The target is 3-hydroxyacyl-[acyl-carrier-protein] dehydratase from Actinophytocola, possibly one domain of it.

Target sequence: MLLLDEVTGLVTGQRLTATRTAVAGEPWGPAPLVESWCQAAGVLALHGTDPAPGRVLLLGAVHGAELAGAVAPGDVVEHRVTLSRADPGSAVLTGESVVDGRVVLLVRRVVVAVREREAADG

Starting nanobody binder, numbered sequentially along the chain: QVQLVESGGGLVQPGGSLRLSCAASRSIANFFLIGWYRQAPGKERESVASHFIPNFTLYADSVKGRFTISRDNAKNTVYLQMNSLKPEDTAVYYCTTVESKYFEFSWGQGTQVTVSS

Structure prediction before any mutation:
Amino acid sequence: MLLLDEVTGLVTGQRLTATRTAVAGEPWGPAPLVESWCQAAGVLALHGTDPAPGRVLLLGAVHGAELAGAVAPGDVVEHRVTLSRADPGSAVLTGESVVDGRVVLLVRRVVVAVREREAADG
Amino acid sequence: QVQLVESGGGLVQPGGSLRLSCAASRSIANFFLIGWYRQAPGKERESVASHFIPNFTLYADSVKGRFTISRDNAKNTVYLQMNSLKPEDTAVYYCTTVESKYFEFSWGQGTQVTVSS
Repeated sequence: MLLLDEVTGLVTGQRLTATRTAVAGEPWGPAPLVESWCQAAGVLALHGTDPAPGRVLLLGAVHGAELAGAVAPGDVVEHRVTLSRADPGSAVLTGESVVDGRVVLLVRRVVVAVREREAADG
Repeated sequence: QVQLVESGGGLVQPGGSLRLSCAASRSIANFFLIGWYRQAPGKERESVASHFIPNFTLYADSVKGRFTISRDNAKNTVYLQMNSLKPEDTAVYYCTTVESKYFEFSWGQGTQVTVSS
């Protein structure tokens, strides 16, 4: 399920901001909030990646995800993602999600890996 | 695993227009990336137009103002409208997508665009 409404800022290979308005009736507990942030992180990682057939970006486990506040219906959640380290074939992403100036989610690190999948013959 | 089929390429004079189509085998409504890349003979592939969900679109500087990416979600089709074509636009044009769950790139076979005076 798509949990982003708008990319509001992007510096290639460095940082991204994106927003999502919490819709009444949507579950905005911890898991959807982290997933929404990870979708924003994925956009930043994807924008910096040269595509190739079979290339996959794998977001690893989220480390240090801390829920610092709640999201209520009508809130505009702003995700802030920073690429903090880049190596060949991987990157480390970090950041936060904010509602009206209040931090609701902190993410210490997510590792993104670039992999190649072999095509299936059939 | 999504199948992408490009069409609409061909020969056109400088200043002409073409509309490329990319038909997808399943819904494109929630793809993270729908894009067009091109590769000219002897050159590396380059991004032409990229649409990131939900509404973030980037164009290469060389095509900005002349090319427009769009889509029809009901038909699972992505378009590239190319106006004011130049010989430098001659290339094989590829459609690419990234699905939301695994960030895996899918590619079409490409369609040739030749702009010749």

All structures and outcomes here are computed predictions, unconfirmed by experiment.

## Variant 1

Binder Phe105 rests against target Leu46, Pro51 and Arg55, with a backbone hydrogen bond to Arg55. Does Phe105 to Arg tend to improve or spoil binding?

Result: It tends to spoil predicted binding. No reliable pose emerges, perhaps because a charged side chain suits the nonpolar leucine and proline poorly.

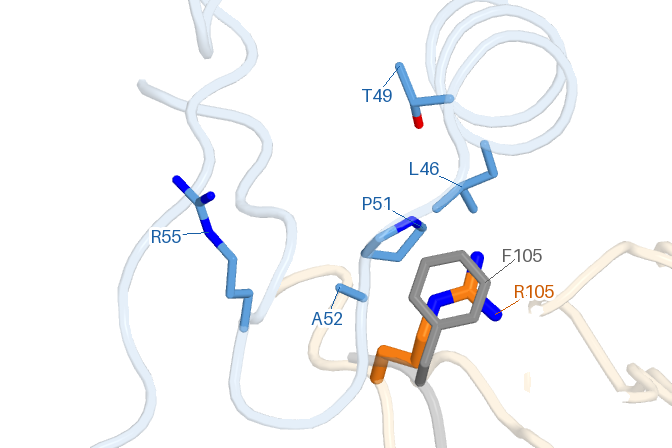
Phe105 to Arg near target Leu46, Pro51 and Arg55, with the old side chain gray, the new one orange and target residues blue. Here and below, any dashes link polar atoms that lie close in one sampled model; the text goes by what most predictions agree on, which may be fewer bonds.

## Variant 2

Binder Phe52 contacts target Val43, Leu46 and His47; Pro54 meets target Leu4 through Glu6; Phe103 and Phe105 hydrogen-bond to a target strand. What affinity change is expected from Phe52 to Ile, Pro54 to Leu, Phe103 to Tyr and Phe105 to Ser?

Result: A predicted decrease. The pose is uncertain, and no single edit can be blamed.

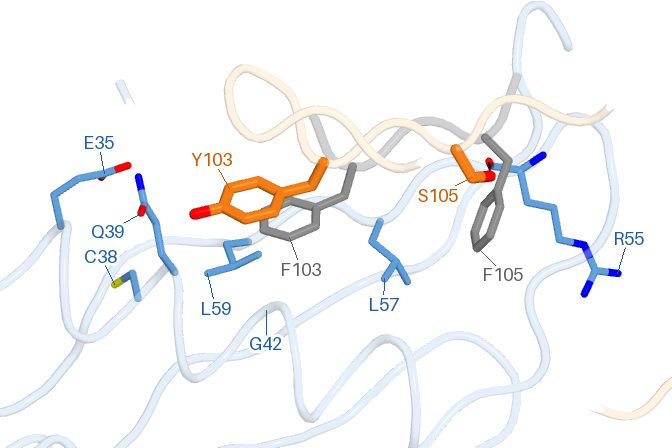
Phe103 to Tyr and Phe105 to Ser near target Gly42, Arg55 and Leu57.

## Variant 3

Binder Val98, in CDR3, touches target Leu46. Is Val98 to Ile better, worse or a tie?

Result: Far worse, as modelled. There are no dependable contacts to explain why so small an edit costs so much.

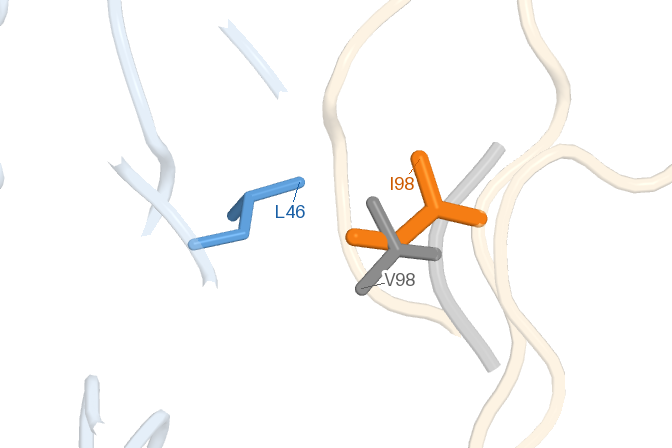
Val98 to Ile beside target Leu46.

## Variant 4

Binder Pro54 lies along target Leu4 through Glu6, and Phe103 against target Gly42, Leu57 and Leu59. Do Pro54 to Leu and Phe103 to Lys favour or disfavour binding?

Result: They strongly disfavour predicted binding. The pose is unresolved, though lost aromatic packing may contribute.

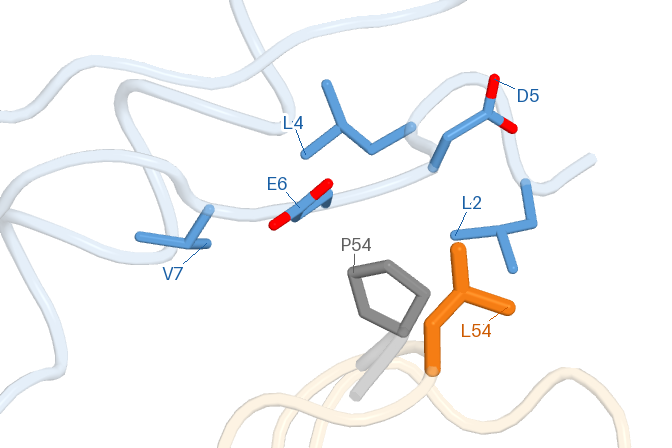
Pro54 to Leu near target Leu4, Asp5 and Glu6.

## Variant 5

Binder Phe52 covers target Val43, Leu46 and His47, and binder Leu58 also meets His47. Is binding better after Phe52 to Tyr and Leu58 to Tyr?

Result: Not better; predicted binding is about unchanged, and neither edit is kept. Both tyrosines retain the old partners, which may explain the tie.

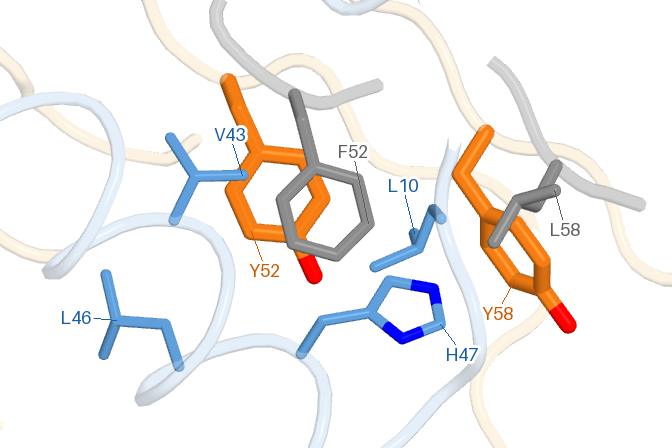
Phe52 to Tyr and Leu58 to Tyr near target Val43, Leu46 and His47.

## Variant 6

Binder Phe32, Ile53 and Leu58 contact target Gln39, Leu2 and His47 respectively, while Tyr102 grazes target Val56 and Leu57. Do Phe32 to Trp, Ile53 to Asp, Leu58 to Trp and Tyr102 to Trp improve or spoil binding?

Result: They badly spoil predicted binding, leaving no trustworthy pose. Added bulk or a charge beside target Leu2 could be responsible.

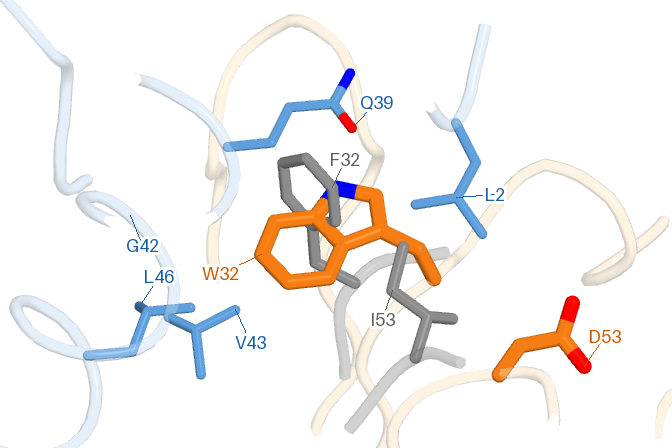
Phe32 to Trp and Ile53 to Asp near target Leu2, Gln39 and Val43.

## Variant 7

Binder Val98 meets target Leu46, and Phe103 meets target Gly42, Leu57 and Leu59. How is affinity expected to change with Val98 to Glu and Phe103 to Tyr?

Result: A large predicted decrease. The new contacts are uncertain, but burying a carboxylate against leucine would plausibly be costly.

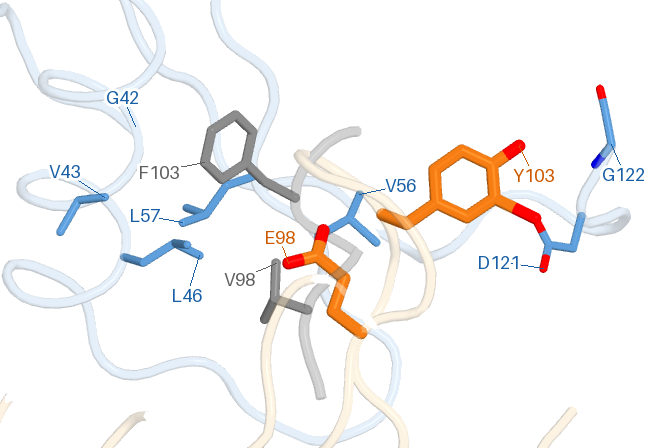
Val98 to Glu and Phe103 to Tyr near target Gly42, Leu46 and Leu57.

## Variant 8

Binder Pro54, in CDR2, sits against target Leu4, Asp5 and Glu6. Would you tag Pro54 to Tyr as better, worse or a tie?

Result: Far worse in the prediction. The binder cannot be placed reliably, possibly because the large ring does not fit.

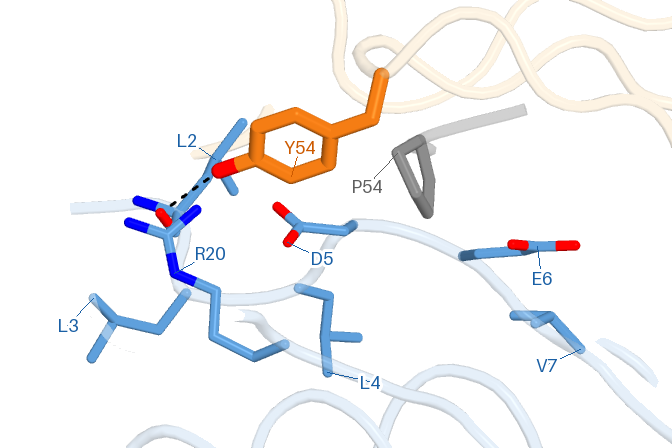
Pro54 to Tyr near target Leu4, Asp5 and Glu6.

## Variant 9

Binder Glu104 touches target Val56 and forms a salt bridge with target Arg117. Does Glu104 to Asp favour or disfavour binding?

Result: It disfavours predicted binding, and the pose becomes doubtful. The charge is preserved, so glutamate's longer reach probably matters.

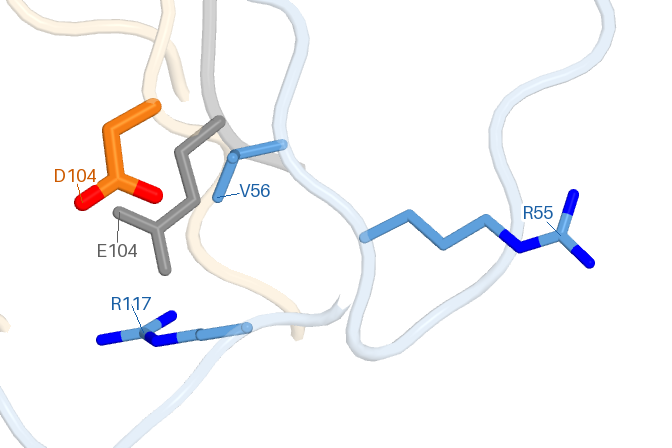
Glu104 to Asp near target Arg55, Val56 and Arg117.

## Variant 10

Binder Asn55 brushes target Asp5, and Tyr102 target Val56 and Leu57. Binder Glu104 pairs with target Arg117, while Phe105 covers target Leu46 and Pro51. Is binding better after Asn55 to Ala, Tyr102 to Ile, Glu104 to Tyr and Phe105 to Ile?

Result: No, it is predicted to be worse. No clear pose emerges; losing the salt bridge is one possible cause.

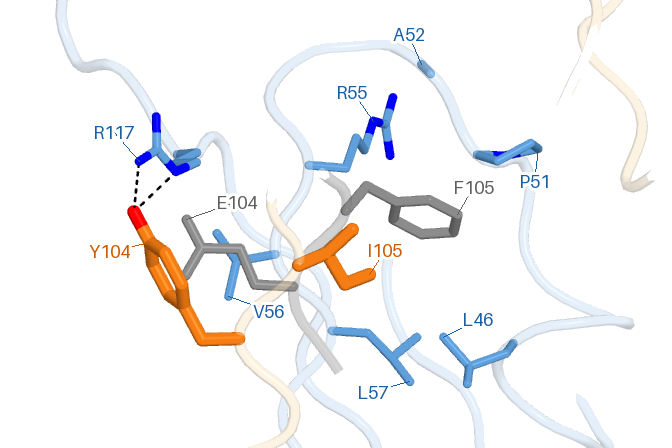
Glu104 to Tyr and Phe105 to Ile near target Leu46, Pro51 and Arg117.

## Variant 11

Binder Pro54 contacts target Leu4 through Glu6 but cannot donate a hydrogen bond. Does Pro54 to Asn tend to improve or spoil binding?

Result: It seems to do neither in the prediction and is not kept. Asn54 hydrogen-bonds to the backbone of target Asp5, and binder Asn55 to target Glu6, perhaps offsetting lost packing.

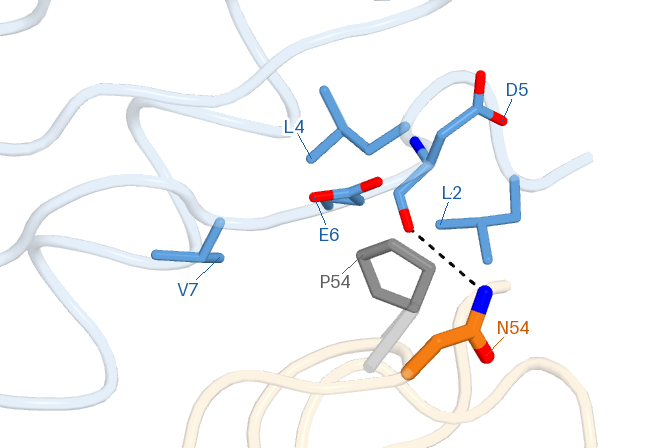
Pro54 to Asn near target Leu4, Asp5 and Glu6.

## Variant 12

Binder Leu33 touches target Leu46, and Phe56 lies on target Val7 and Leu10. What is the expected affinity change for Leu33 to Lys with Phe56 to Ile?

Result: A predicted increase, making this the best design so far. Lys33 still meets target Leu46, probably through its hydrocarbon stem, and Ile56 contacts target Leu4 and Val7. Binder Tyr37 gains a hydrogen bond to the backbone of target Thr49. The overall fit may be better, but neither edit can take sole credit.

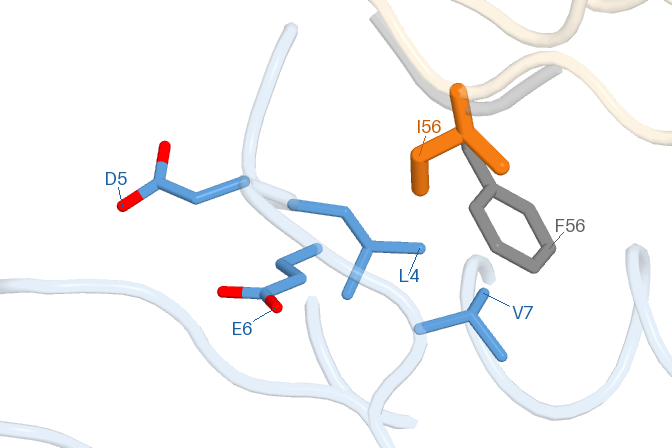
Phe56 to Ile near target Leu4 and Val7, with the old binder laid onto the new pose.

## Variant 13

Binder Phe32, Phe52 and Phe105 now all touch target Leu46, while Ile56 meets target Leu4 and Val7. Is combining Phe32 to Tyr, Phe52 to Ile, Ile56 to Val and Phe105 to Trp better, worse or a tie?

Result: Worse, as computed. Val56 loses target Leu4, Trp105 loses target Leu46, and binder Tyr37's hydrogen bond disappears. Any of these losses might contribute.

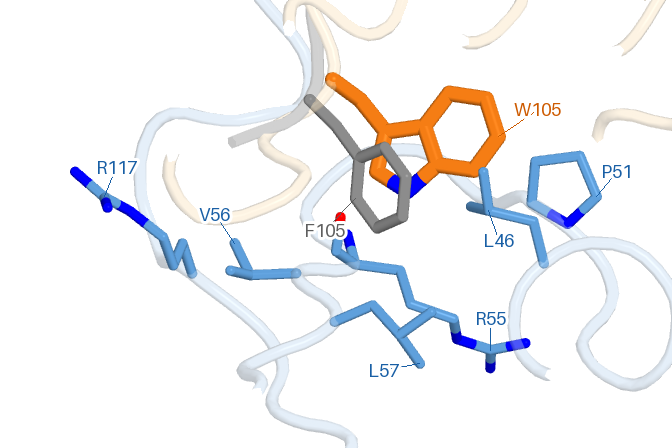
Phe105 to Trp near target Leu46, Pro51 and Arg55.

## Variant 14

Binder Ile34 has no steady target contact, Pro54 meets target Leu4, Val98 only skims target Leu46, and Phe103 covers target Gly42, Leu46, Leu57 and Leu59. Do Ile34 to Val, Pro54 to Leu, Val98 to Phe and Phe103 to Lys favour or disfavour binding?

Result: They favour predicted binding, and all are carried forward. Leu54 reaches target Leu2, Leu4 and Gln39. Phe98 lies against target Leu46 and Leu57, and Lys103 makes a backbone hydrogen bond with that same Leu57.

Two of these edits fare badly in variant 4. Phe98 may replace the ring lost at binder position 103, though no variant isolates this.

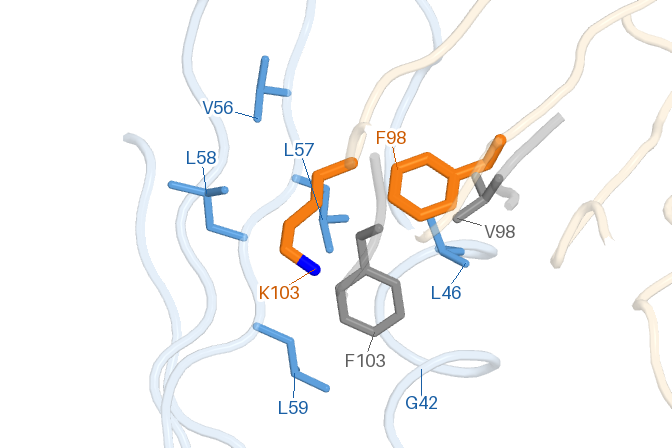
Val98 to Phe and Phe103 to Lys near target Leu46 and Leu57.

## Variant 15

Binder Leu58 now contacts target Val7, Leu10 and His47. Is binding better after Leu58 to Tyr, or not?

Result: Yes, it is predicted to be far better, and the edit is kept. Tyr58 settles against target His47 and Gly48 as the pose shifts. Binder Lys33 gains a hydrogen bond to the backbone of target Thr49, and binder framework residues Arg45 and Ser47 gain bonds to target Asp50.

These gains seem to outweigh the hydrogen bonds lost by binder Tyr37 and Phe105. The same edit is part of a tie in variant 5, so its value probably depends on the surrounding sequence.

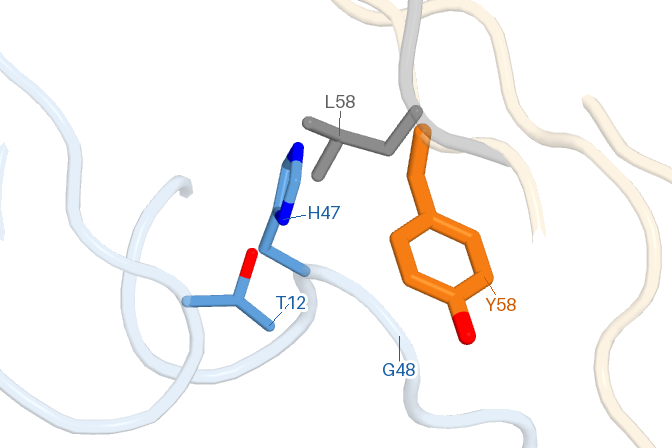
Leu58 to Tyr near target His47 and Gly48, with the old binder laid onto the new pose.

## Variant 16

Binder Phe32 lies on the target helix at Gly42, Val43 and Leu46, and Leu54 along target Leu4 through Glu6. Do Phe32 to Ile and Leu54 to Gly improve or spoil binding?

Result: They severely spoil predicted binding relative to the best design so far. Ile32 scarcely reaches the helix, and Gly54 trades side-chain packing for a backbone hydrogen bond with target Val7. The smaller residues probably cover too little surface.

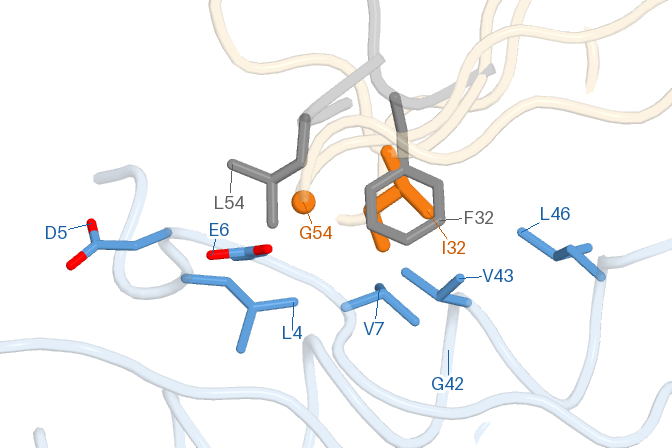
Phe32 to Ile and Leu54 to Gly near target Leu4, Val7, Val43 and Leu46.

## Variant 17

Binder Phe32 covers the target helix, Ile53 meets target Leu2 and Val43, and Leu54 meets target Leu4 through Glu6. Binder Lys33 bonds to target Leu46, Thr49 and Asp50. What affinity change is expected from Phe32 to Ile, Lys33 to Phe, Ile53 to Glu and Leu54 to Asn?

Result: A large predicted decrease, with no dependable pose. Losing lysine's polar bonds and placing a charge against nonpolar residues are both plausible causes.

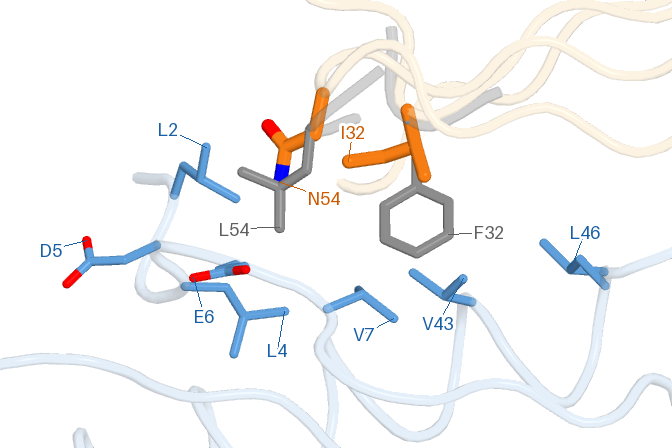
Phe32 to Ile and Leu54 to Asn near target Leu4, Val43 and Leu46, with the variant laid onto the earlier design's pose.

## What the predictions favour

The overall best is variant 15, predicted to bind far better than the start. It carries Leu33 to Lys, Ile34 to Val, Pro54 to Leu, Phe56 to Ile, Leu58 to Tyr, Val98 to Phe and Phe103 to Lys.

Final sequence: QVQLVESGGGLVQPGGSLRLSCAASRSIANFFKVGWYRQAPGKERESVASHFILNITYYADSVKGRFTISRDNAKNTVYLQMNSLKPEDTAVYYCTTFESKYKEFSWGQGTQVTVSS

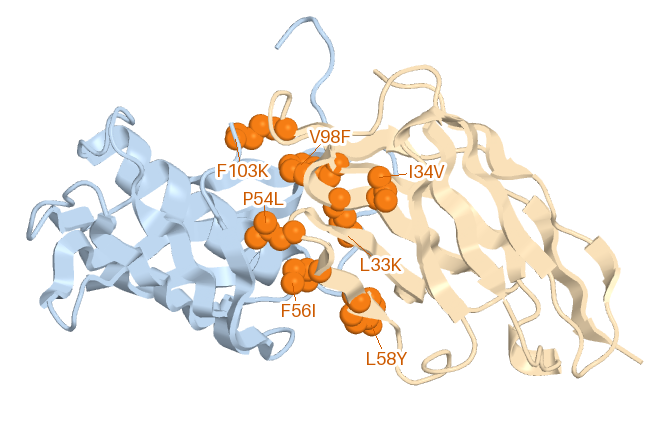
The final complex, with the target pale blue, the binder pale orange and side chains that differ from the start as orange spheres.

The predictions favour an aromatic cluster around target Leu46, supplied by binder Phe32, Phe52, Phe98 and Phe105. Beside it, the binder's aliphatic Ile53, Leu54 and Ile56 cover the target from Leu2 to Val7.

Polar contacts complete the modelled interface. With binder Tyr58 against target His47 and Gly48, binder Lys33 forms a salt bridge with target Asp50, which also receives hydrogen bonds from binder Arg45 and Ser47. At binder position 104, glutamate is preferred over aspartate opposite target Arg117.

As single edits to the starting binder, the predictions disfavour Tyr54, Ile98 and Arg105. Combined edits suggest, less firmly, avoiding acids at binder positions 53 and 98, shrinking positions 32 and 54 together, or removing the ring at 103 without supplying one nearby.